Target: acyl carrier protein homolog from Mycoplasmopsis pulmonis: MAIKEWIITQLSKLTKNKITEESLFSEIGIDSLDLVEHVSDLEQHFDIEISDEELLNIKKVNDIIVLIEQKSK

Starting nanobody (numbered sequentially, not by an antibody scheme): QVQLQESGGGLVQAGGSLRLSCAASGGTGDYLAIGWFRQAPGKEREFVAASILNSDSTYYADSVRGRFTISRDNAKNTVYLEMNSLKPEDTAVYYCAAGIMRSRRYPSDFSVHFWGQGTQVTVSS

Predicted structure:
């Protein structure tokens, strides 16, 4: 399973809405605390660190995908 | 640049009520949560309450739960702390704070990026 598909699958557990990489978190019912707690799970899984500045720039699902790909290189 | 300005502090008798306001201006994308901390003389600054932006979620320290209510007026970009059943132990400087809340289980893990100047609340017996 591609990393993108895996991330979308994990995020789908947080909402009843159908999501894509272009989905905005504000529109699919995922608040910032839900998002930050999920990102913490990803940090532990991938052994990476995501800064507060990087968290502030996450607006849509693709932003997380790009960030993880950058940090996992 | 985010600026936070508190108002509404003052002297009140025990059992009384007070409402604090915090007007926020600047950088609308520079924080995800806004709330209140307080610092009593000789003590560490401690978490009081927080509101998650773009959400109905609110969080409170155990010492104020049931007595204090945080709310927002998004049109005015203002956050309020309604304090009821005040006790002398609530005497402190109250600071508006904006940043990122990292855990719903541990609300005191609020990562504060911006502080207000503070407003004094004094509760007499």
């Amino acid at each position: 399973m591609a990393i993108k598909e895996w991330i979308i699958t994990q995020l789908s557990k947080l909402t009843k809405n159908k999501i894509t990489e272009e989905s905005l978190f504000s529109e699919i019912g995922i608040d910032s605390l839900d998002l930050v707690e999920h990102v913490s799970d990803l940090e532990q899984h991938f052994d990476i660190e995501i800064s507060d500045e990087e968290l502030l720039n996450i607006k849509k699902v693709n932003d997380i995908i790009v960030l993880i790909e950058q940090k996992s290189k | 640049q985010v600026q936070l300005q508190e108002s509404g502090g003052g002297l009140v008798q025990a059992g009384g009520s007070l409402r604090l306001s915090c007007a926020a201006s600047g950088g609308t994308g520079d924080y995800l949560a806004i709330g209140w901390f307080r610092q009593a003389p000789g003590k560490e600054r401690e978490f009081v309450a927080a509101s998650i932006l773009n959400s109905d979620s609110t969080y409170y320290a155990d010492s104020v739960r049931g007595r204090f209510t945080i709310s927002r007026d998004n049109a005015k970009n203002t956050v309020y702390l309604e304090m009821n059943s005040l006790k002398p132990e609530d005497t402190a400087v109250y600071y508006c704070a904006a940043g990122i809340m990292r855990s719903r289980r541990y609300p005191s893990d609020f990562s504060v990026h911006f502080w207000g100047q503070g407003t004094q609340v004094t509760v007499s017996s």

Nobody measured binding here; every structure and outcome below is a computed prediction.

## Round 1: Y59F

Would the Y59F variant, altered in the binder's CDR2 loop, be preferred over the starting design for engaging the target?

Result: No, neither is predicted to bind better. Tyrosine and phenylalanine both rest against target L33, so the hydroxyl seems dispensable. Binder R102 also gains a hydrogen bond to the backbone of target I50, to no clear benefit. The starting sequence remains the working design.

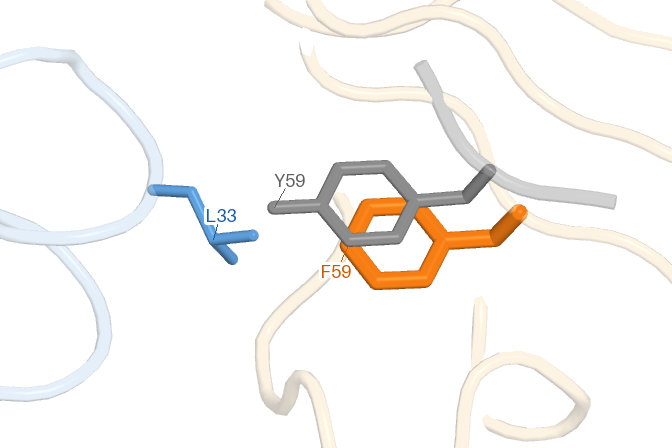
Y59F beside target L33, with the old side chain in gray, the new one in orange and the target's residues in blue. Dashes in these pictures mark polar contacts in a single prediction; only those that persist from model to model count as bonds in the text.

## Round 2: R104K

Is R104K, in CDR3, likely to hurt the interaction with the target?

Result: No, the predicted interaction stays about the same. The arginine lies against target L33 and E37, forms salt bridges with D34 and E37, and hydrogen-bonds to E37 through its backbone. Lysine keeps all this except the E37 salt bridge, suggesting that either long, positive side chain suits this acidic helix in the current pose. The mutation is not kept.

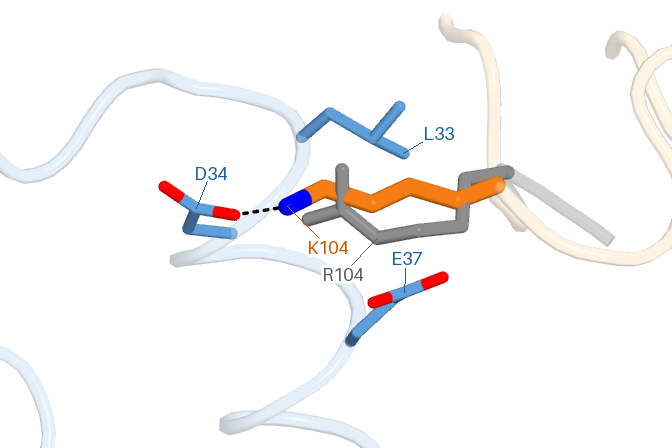
R104K with target L33, D34 and E37.

## Round 3: I100N

Does I100N, in CDR3, give better predicted affinity than the working design has?

Result: No, predicted affinity is poorer, and I100 stays. The isoleucine nestles among target V36, D52, L55 and L56, a largely hydrophobic patch. The asparagine variant cannot be placed reliably on the target, plausibly because a polar amide is a poor partner for valine and leucines.

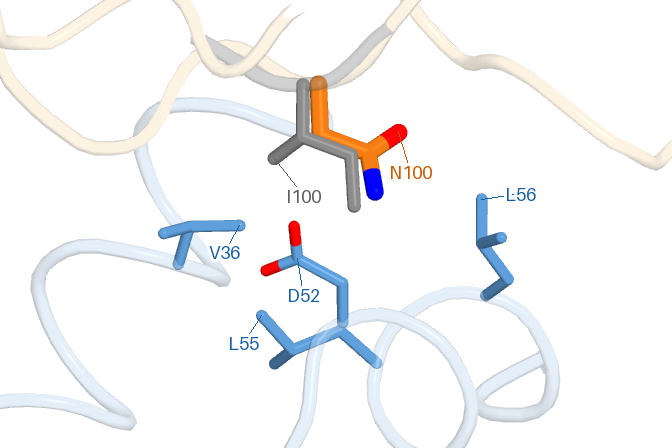
I100N laid onto the earlier design's pose, with target V36, D52, L55 and L56.

## Round 4: R104N

Would the R104N variant engage the target better than the working design?

Result: No, the working design is predicted to bind better. The variant's position on the target is uncertain, so its contacts cannot be read. Asparagine is short and neutral, and probably cannot replace the charge pairing with target D34 that arginine and lysine both provide.

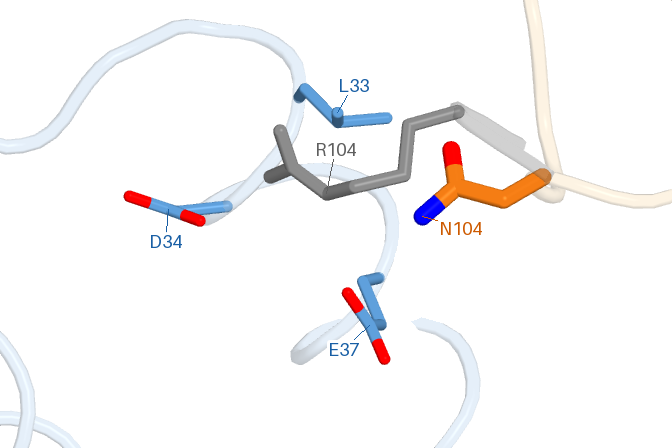
R104N with target L33, D34 and E37.

## Round 5: I100L

Is I100L likely to weaken the interaction?

Result: Yes, it is predicted to hurt, and no dependable binding arrangement emerges. Leucine matches isoleucine in size and greasiness but branches one carbon farther from the backbone. The patch around target V36, L55 and L56 therefore seems to select for shape as well as hydrophobicity. I100 is retained.

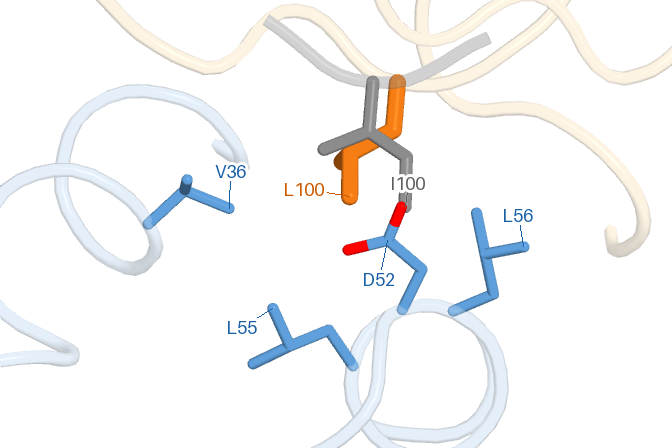
I100L with target V36, D52, L55 and L56.

## Round 6: H113G

Does H113G, in CDR3, improve the modelled affinity?

Result: No, modelled affinity is about equal. The histidine touches and hydrogen-bonds to target D52, whereas glycine makes no lasting contact. Elsewhere, binder I52 comes to rest on target D31. The histidine's bond appears expendable, perhaps because binder R102 also pairs with target D52. The working design is unchanged.

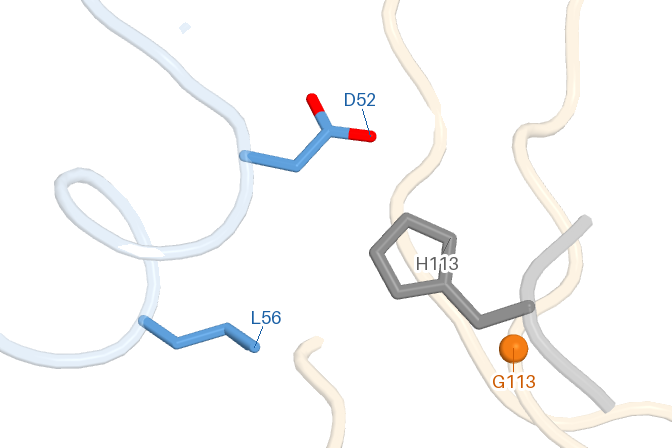
H113G with target D52 and L56.

## Round 7: Y31W

Would the Y31W variant, altered in CDR1, be preferred over the working design?

Result: No, the two are predicted to bind about equally. The tyrosine only grazes target L56. Tryptophan lies against target F25, L35, V36, L55 and I58, and hydrogen-bonds to the backbones of L55 and I58. Binder D30 picks up contacts with target S26 and S32, and binder L53 with S32.

However, binder L32, S55 and M101 lose their packing against target S32, D31 and L33, respectively. The gains and losses may cancel, and Y31 stays.

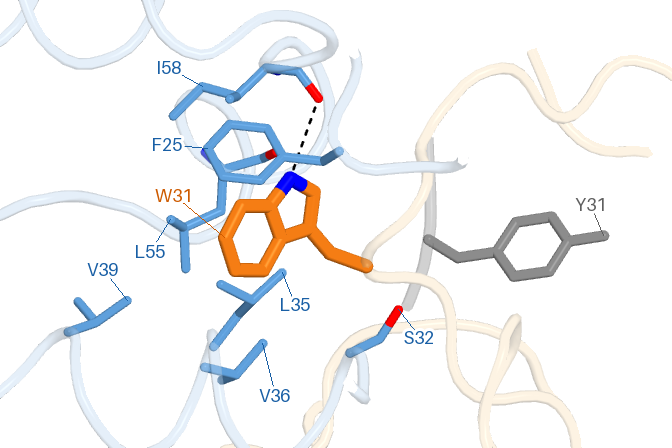
Y31W, with the old binder laid onto the new pose, among target F25, S32, L35, V36, V39, L55 and I58.

## Round 8: M101P

Is M101P, in CDR3, likely to hurt the interaction?

Result: No, it is predicted to help. Proline leans on target L33 as methionine does, so the differences lie elsewhere. In CDR2, binder I52 now packs against target D31 and S32, and binder N54 against D31. Binder S55 lets go of D31, and binder R104 stops packing against target E37.

Proline restricts the backbone, so it may hold CDR3 in a shape that seats the neighboring loop better. M101P joins the working design.

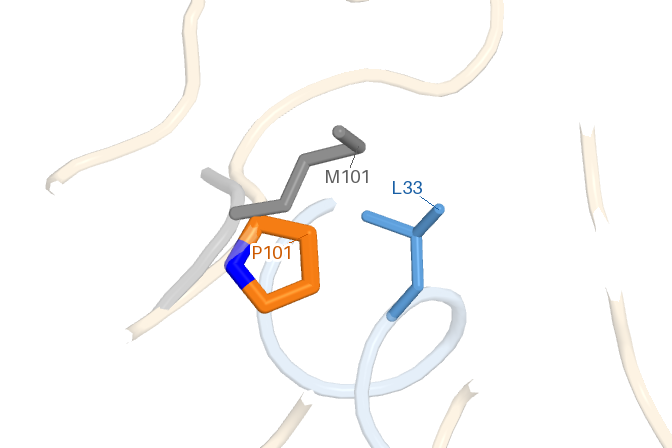
M101P beside target L33.

## Round 9: Y31F

Does Y31F give better predicted affinity than the working design, which now carries P101?

Result: No, predicted affinity is about level. Phenylalanine, like tyrosine, only brushes target L56, so removing the hydroxyl changes little at the interface. None of these aromatic rings shows a clear advantage, and Y31 remains.

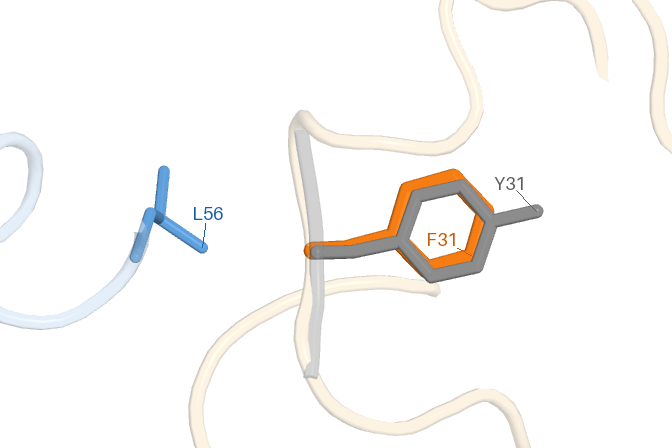
Y31F near target L56.

## Round 10: S103Y

Would the S103Y variant, altered in CDR3, be favored for engaging the target?

Result: No, the working design is predicted to bind far better. The serine makes only glancing contact with target L33 and E37, yet the tyrosine variant finds no convincing placement. A bulky ring may not fit beside this helix, or may distort the loop between binder R102 and R104. S103 stays.

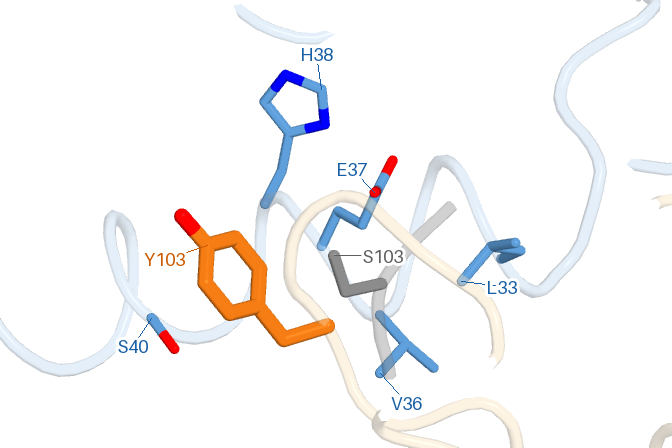
S103Y laid onto the earlier design's pose, with target L33, V36, E37, H38 and S40.

## Round 11: N54H

Is N54H, in CDR2, likely to weaken the interaction?

Result: Yes, the prediction is weaker binding. The asparagine sits against target D31 and S32 and hydrogen-bonds to both the side chain and backbone of S32. Histidine holds no stable contact, and binder I52 also loses its packing against S32. The likely cost is giving up those bonds with nothing in return, and the mutation is dropped.

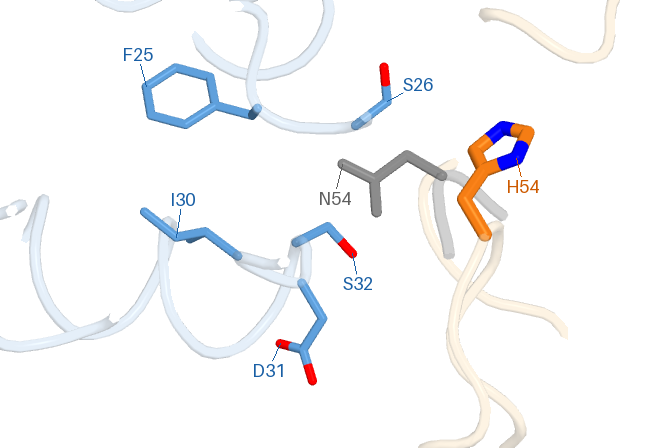
N54H with target F25, S26, I30, D31 and S32.

## Round 12: I100V

Does I100V raise the predicted affinity?

Result: No, predicted affinity is much poorer. Valine, one carbon smaller, still meets target D52 and L56 but no longer reaches V36. Binder I52 and N54 lose their packing against target D31, and N54 its bond to the S32 backbone.

New contacts from binder S55 to target D31, and from binder R102 to target I50 and L55, do not make up the difference. Together with asparagine and leucine, this suggests that the site needs isoleucine's particular length and branching, so I100 stays.

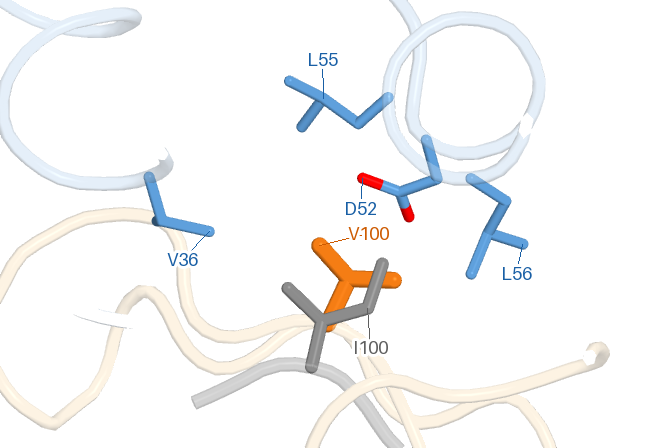
I100V with target V36, D52, L55 and L56.

## Round 13: R104K

With P101 now in place, would the R104K variant be preferred over the working design?

Result: No, the working design is predicted to bind better. Here the arginine forms salt bridges with target D31 and D34. Lysine keeps the D34 bridge and adds packing against E37, but misses D31. Binder I52 and N54 also slip off D31, and N54 loses its bond to the target S32 backbone.

Arginine's broad guanidinium group can span neighboring carboxylates more readily than lysine's compact tip. That may be why a swap that is neutral in round 2 carries a cost once D31 is a partner. R104 is retained.

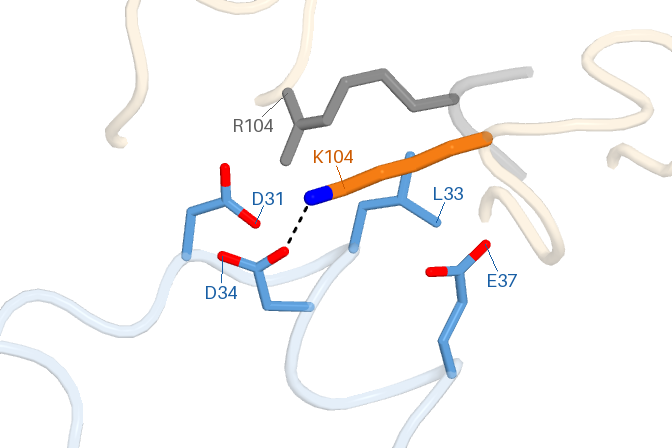
R104K with target D31, L33, D34 and E37.

## Round 14: D30L

Is D30L, in CDR1, likely to harm the interaction?

Result: Yes, it is predicted to do considerable harm, and the variant has no trustworthy placement. The aspartate scarcely meets target L56, so the contacts do not explain the size of the loss. It might support the loop's shape or be drawn toward nearby target K59. D30 stays.

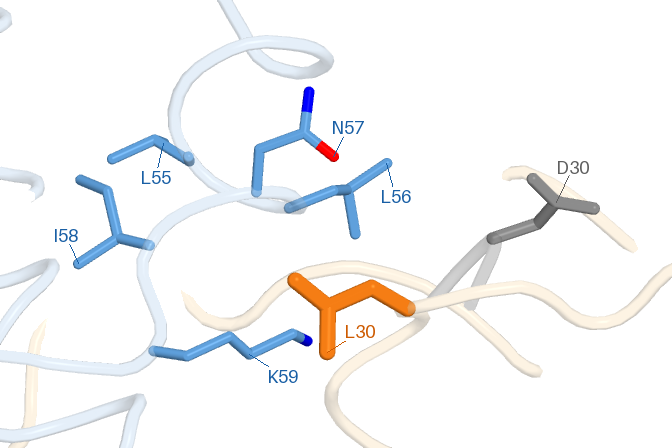
D30L laid onto the earlier design's pose, with target L55, L56, N57, I58 and K59.

## Round 15: N54L

Does N54L give the binder better computed affinity?

Result: No, computed affinity is far poorer, and the complex cannot be modelled with confidence. Leucine is close to asparagine in size, but its side chain cannot hydrogen-bond to target S32. As with histidine, the replacement apparently offers too little to offset what is lost. The working design keeps N54.

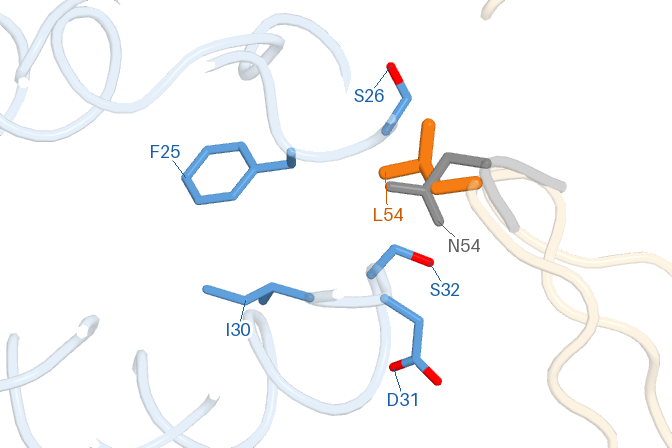
N54L with target F25, S26, I30, D31 and S32.

## Round 16: N54W

Would the N54W variant be preferred over the working design?

Result: Yes, it is predicted to bind better. Tryptophan gives up asparagine's hydrogen bonds but keeps the packing against target D31 and S32, and extends to F25, S26 and L35. Meanwhile, the backbones of binder L32 and L53 form new hydrogen bonds with target S32.

The large, flat indole seems to reach a hydrophobic surface that histidine and leucine are too small to cover, while S32 finds other partners. N54W is carried forward alongside M101P.

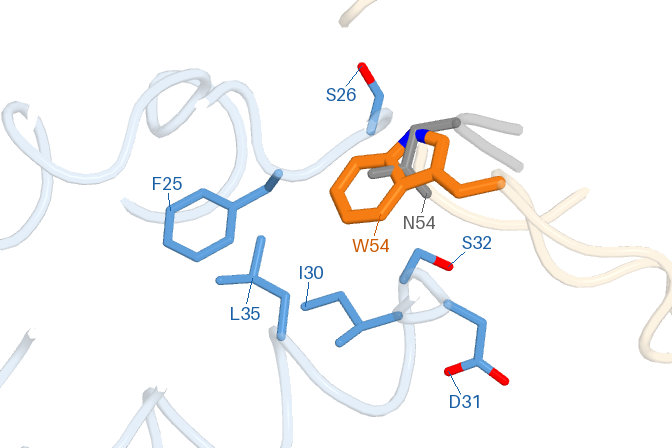
N54W with target F25, S26, I30, D31, S32 and L35.

## Round 17: L53W

Is L53W, next door in CDR2, likely to hurt the interaction?

Result: No, the modelled interaction is much the same. This binder position hydrogen-bonds to target S32 through its backbone, and tryptophan preserves those bonds without adding contacts. The side chain seems to matter little, and L53 remains.

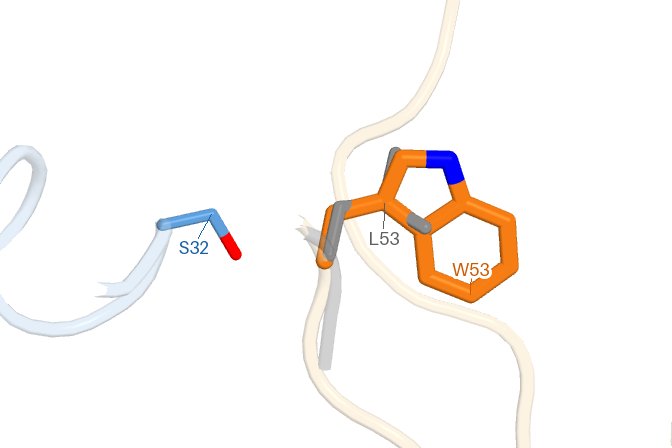
L53W beside target S32.

## Round 18: Y59L

Does Y59L give better predicted affinity than the working design has?

Result: Yes, predicted affinity improves. By now the tyrosine only skims target L33, and leucine does the same. The one other change is a lost salt bridge between binder R104 and target E37, so the contacts do not account for the gain. Y59L is kept.

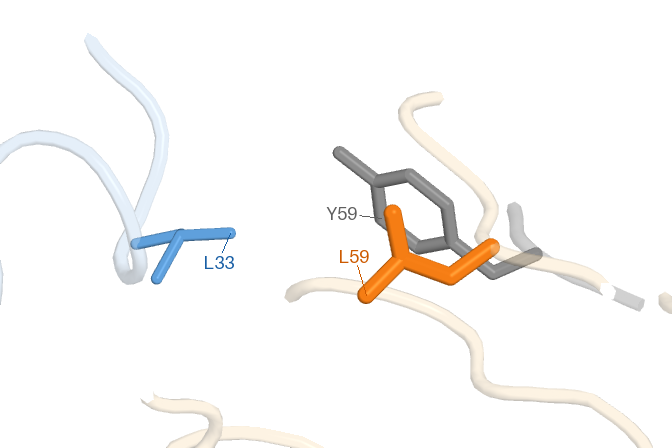
Y59L near target L33.

## What the predictions favor

The best design overall carries N54W, Y59L and M101P. It has a confidently modelled interface and is predicted to bind far better than the starting nanobody.

Final sequence: QVQLQESGGGLVQAGGSLRLSCAASGGTGDYLAIGWFRQAPGKEREFVAASILWSDSTLYADSVRGRFTISRDNAKNTVYLEMNSLKPEDTAVYYCAAGIPRSRRYPSDFSVHFWGQGTQVTVSS

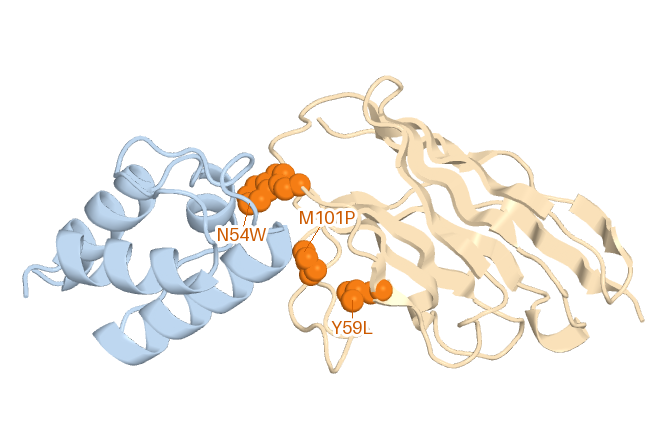
The whole final complex, with the target in pale blue, the binder in pale orange and the side chains that differ from the start as orange spheres.

The predictions favor a binder that combines closely fitted hydrophobic side chains with positive charge. In CDR3, position 100 wants isoleucine against target V36, L55 and L56, and position 101 does better with proline than methionine against target L33. Binder R104 pairs with target D31 and D34. Binder R102 pairs with target D52, though no mutation tests its importance.

In CDR2, position 54 favors tryptophan, spanning from target D31 and S32 to F25 and L35, while the backbones of binder L32 and L53 hydrogen-bond to S32. Leucine is favored at binder position 59 for reasons that remain unclear. Binder positions 31, 53 and 113 tolerate the replacements tried.

The changes to avoid in the binder are polar, smaller or differently branched residues at 100, histidine or leucine at 54, a bulky ring at 103 and leucine in place of D30. At 104, the predictions disfavor a short neutral side chain, and even lysine once the arginine engages target D31.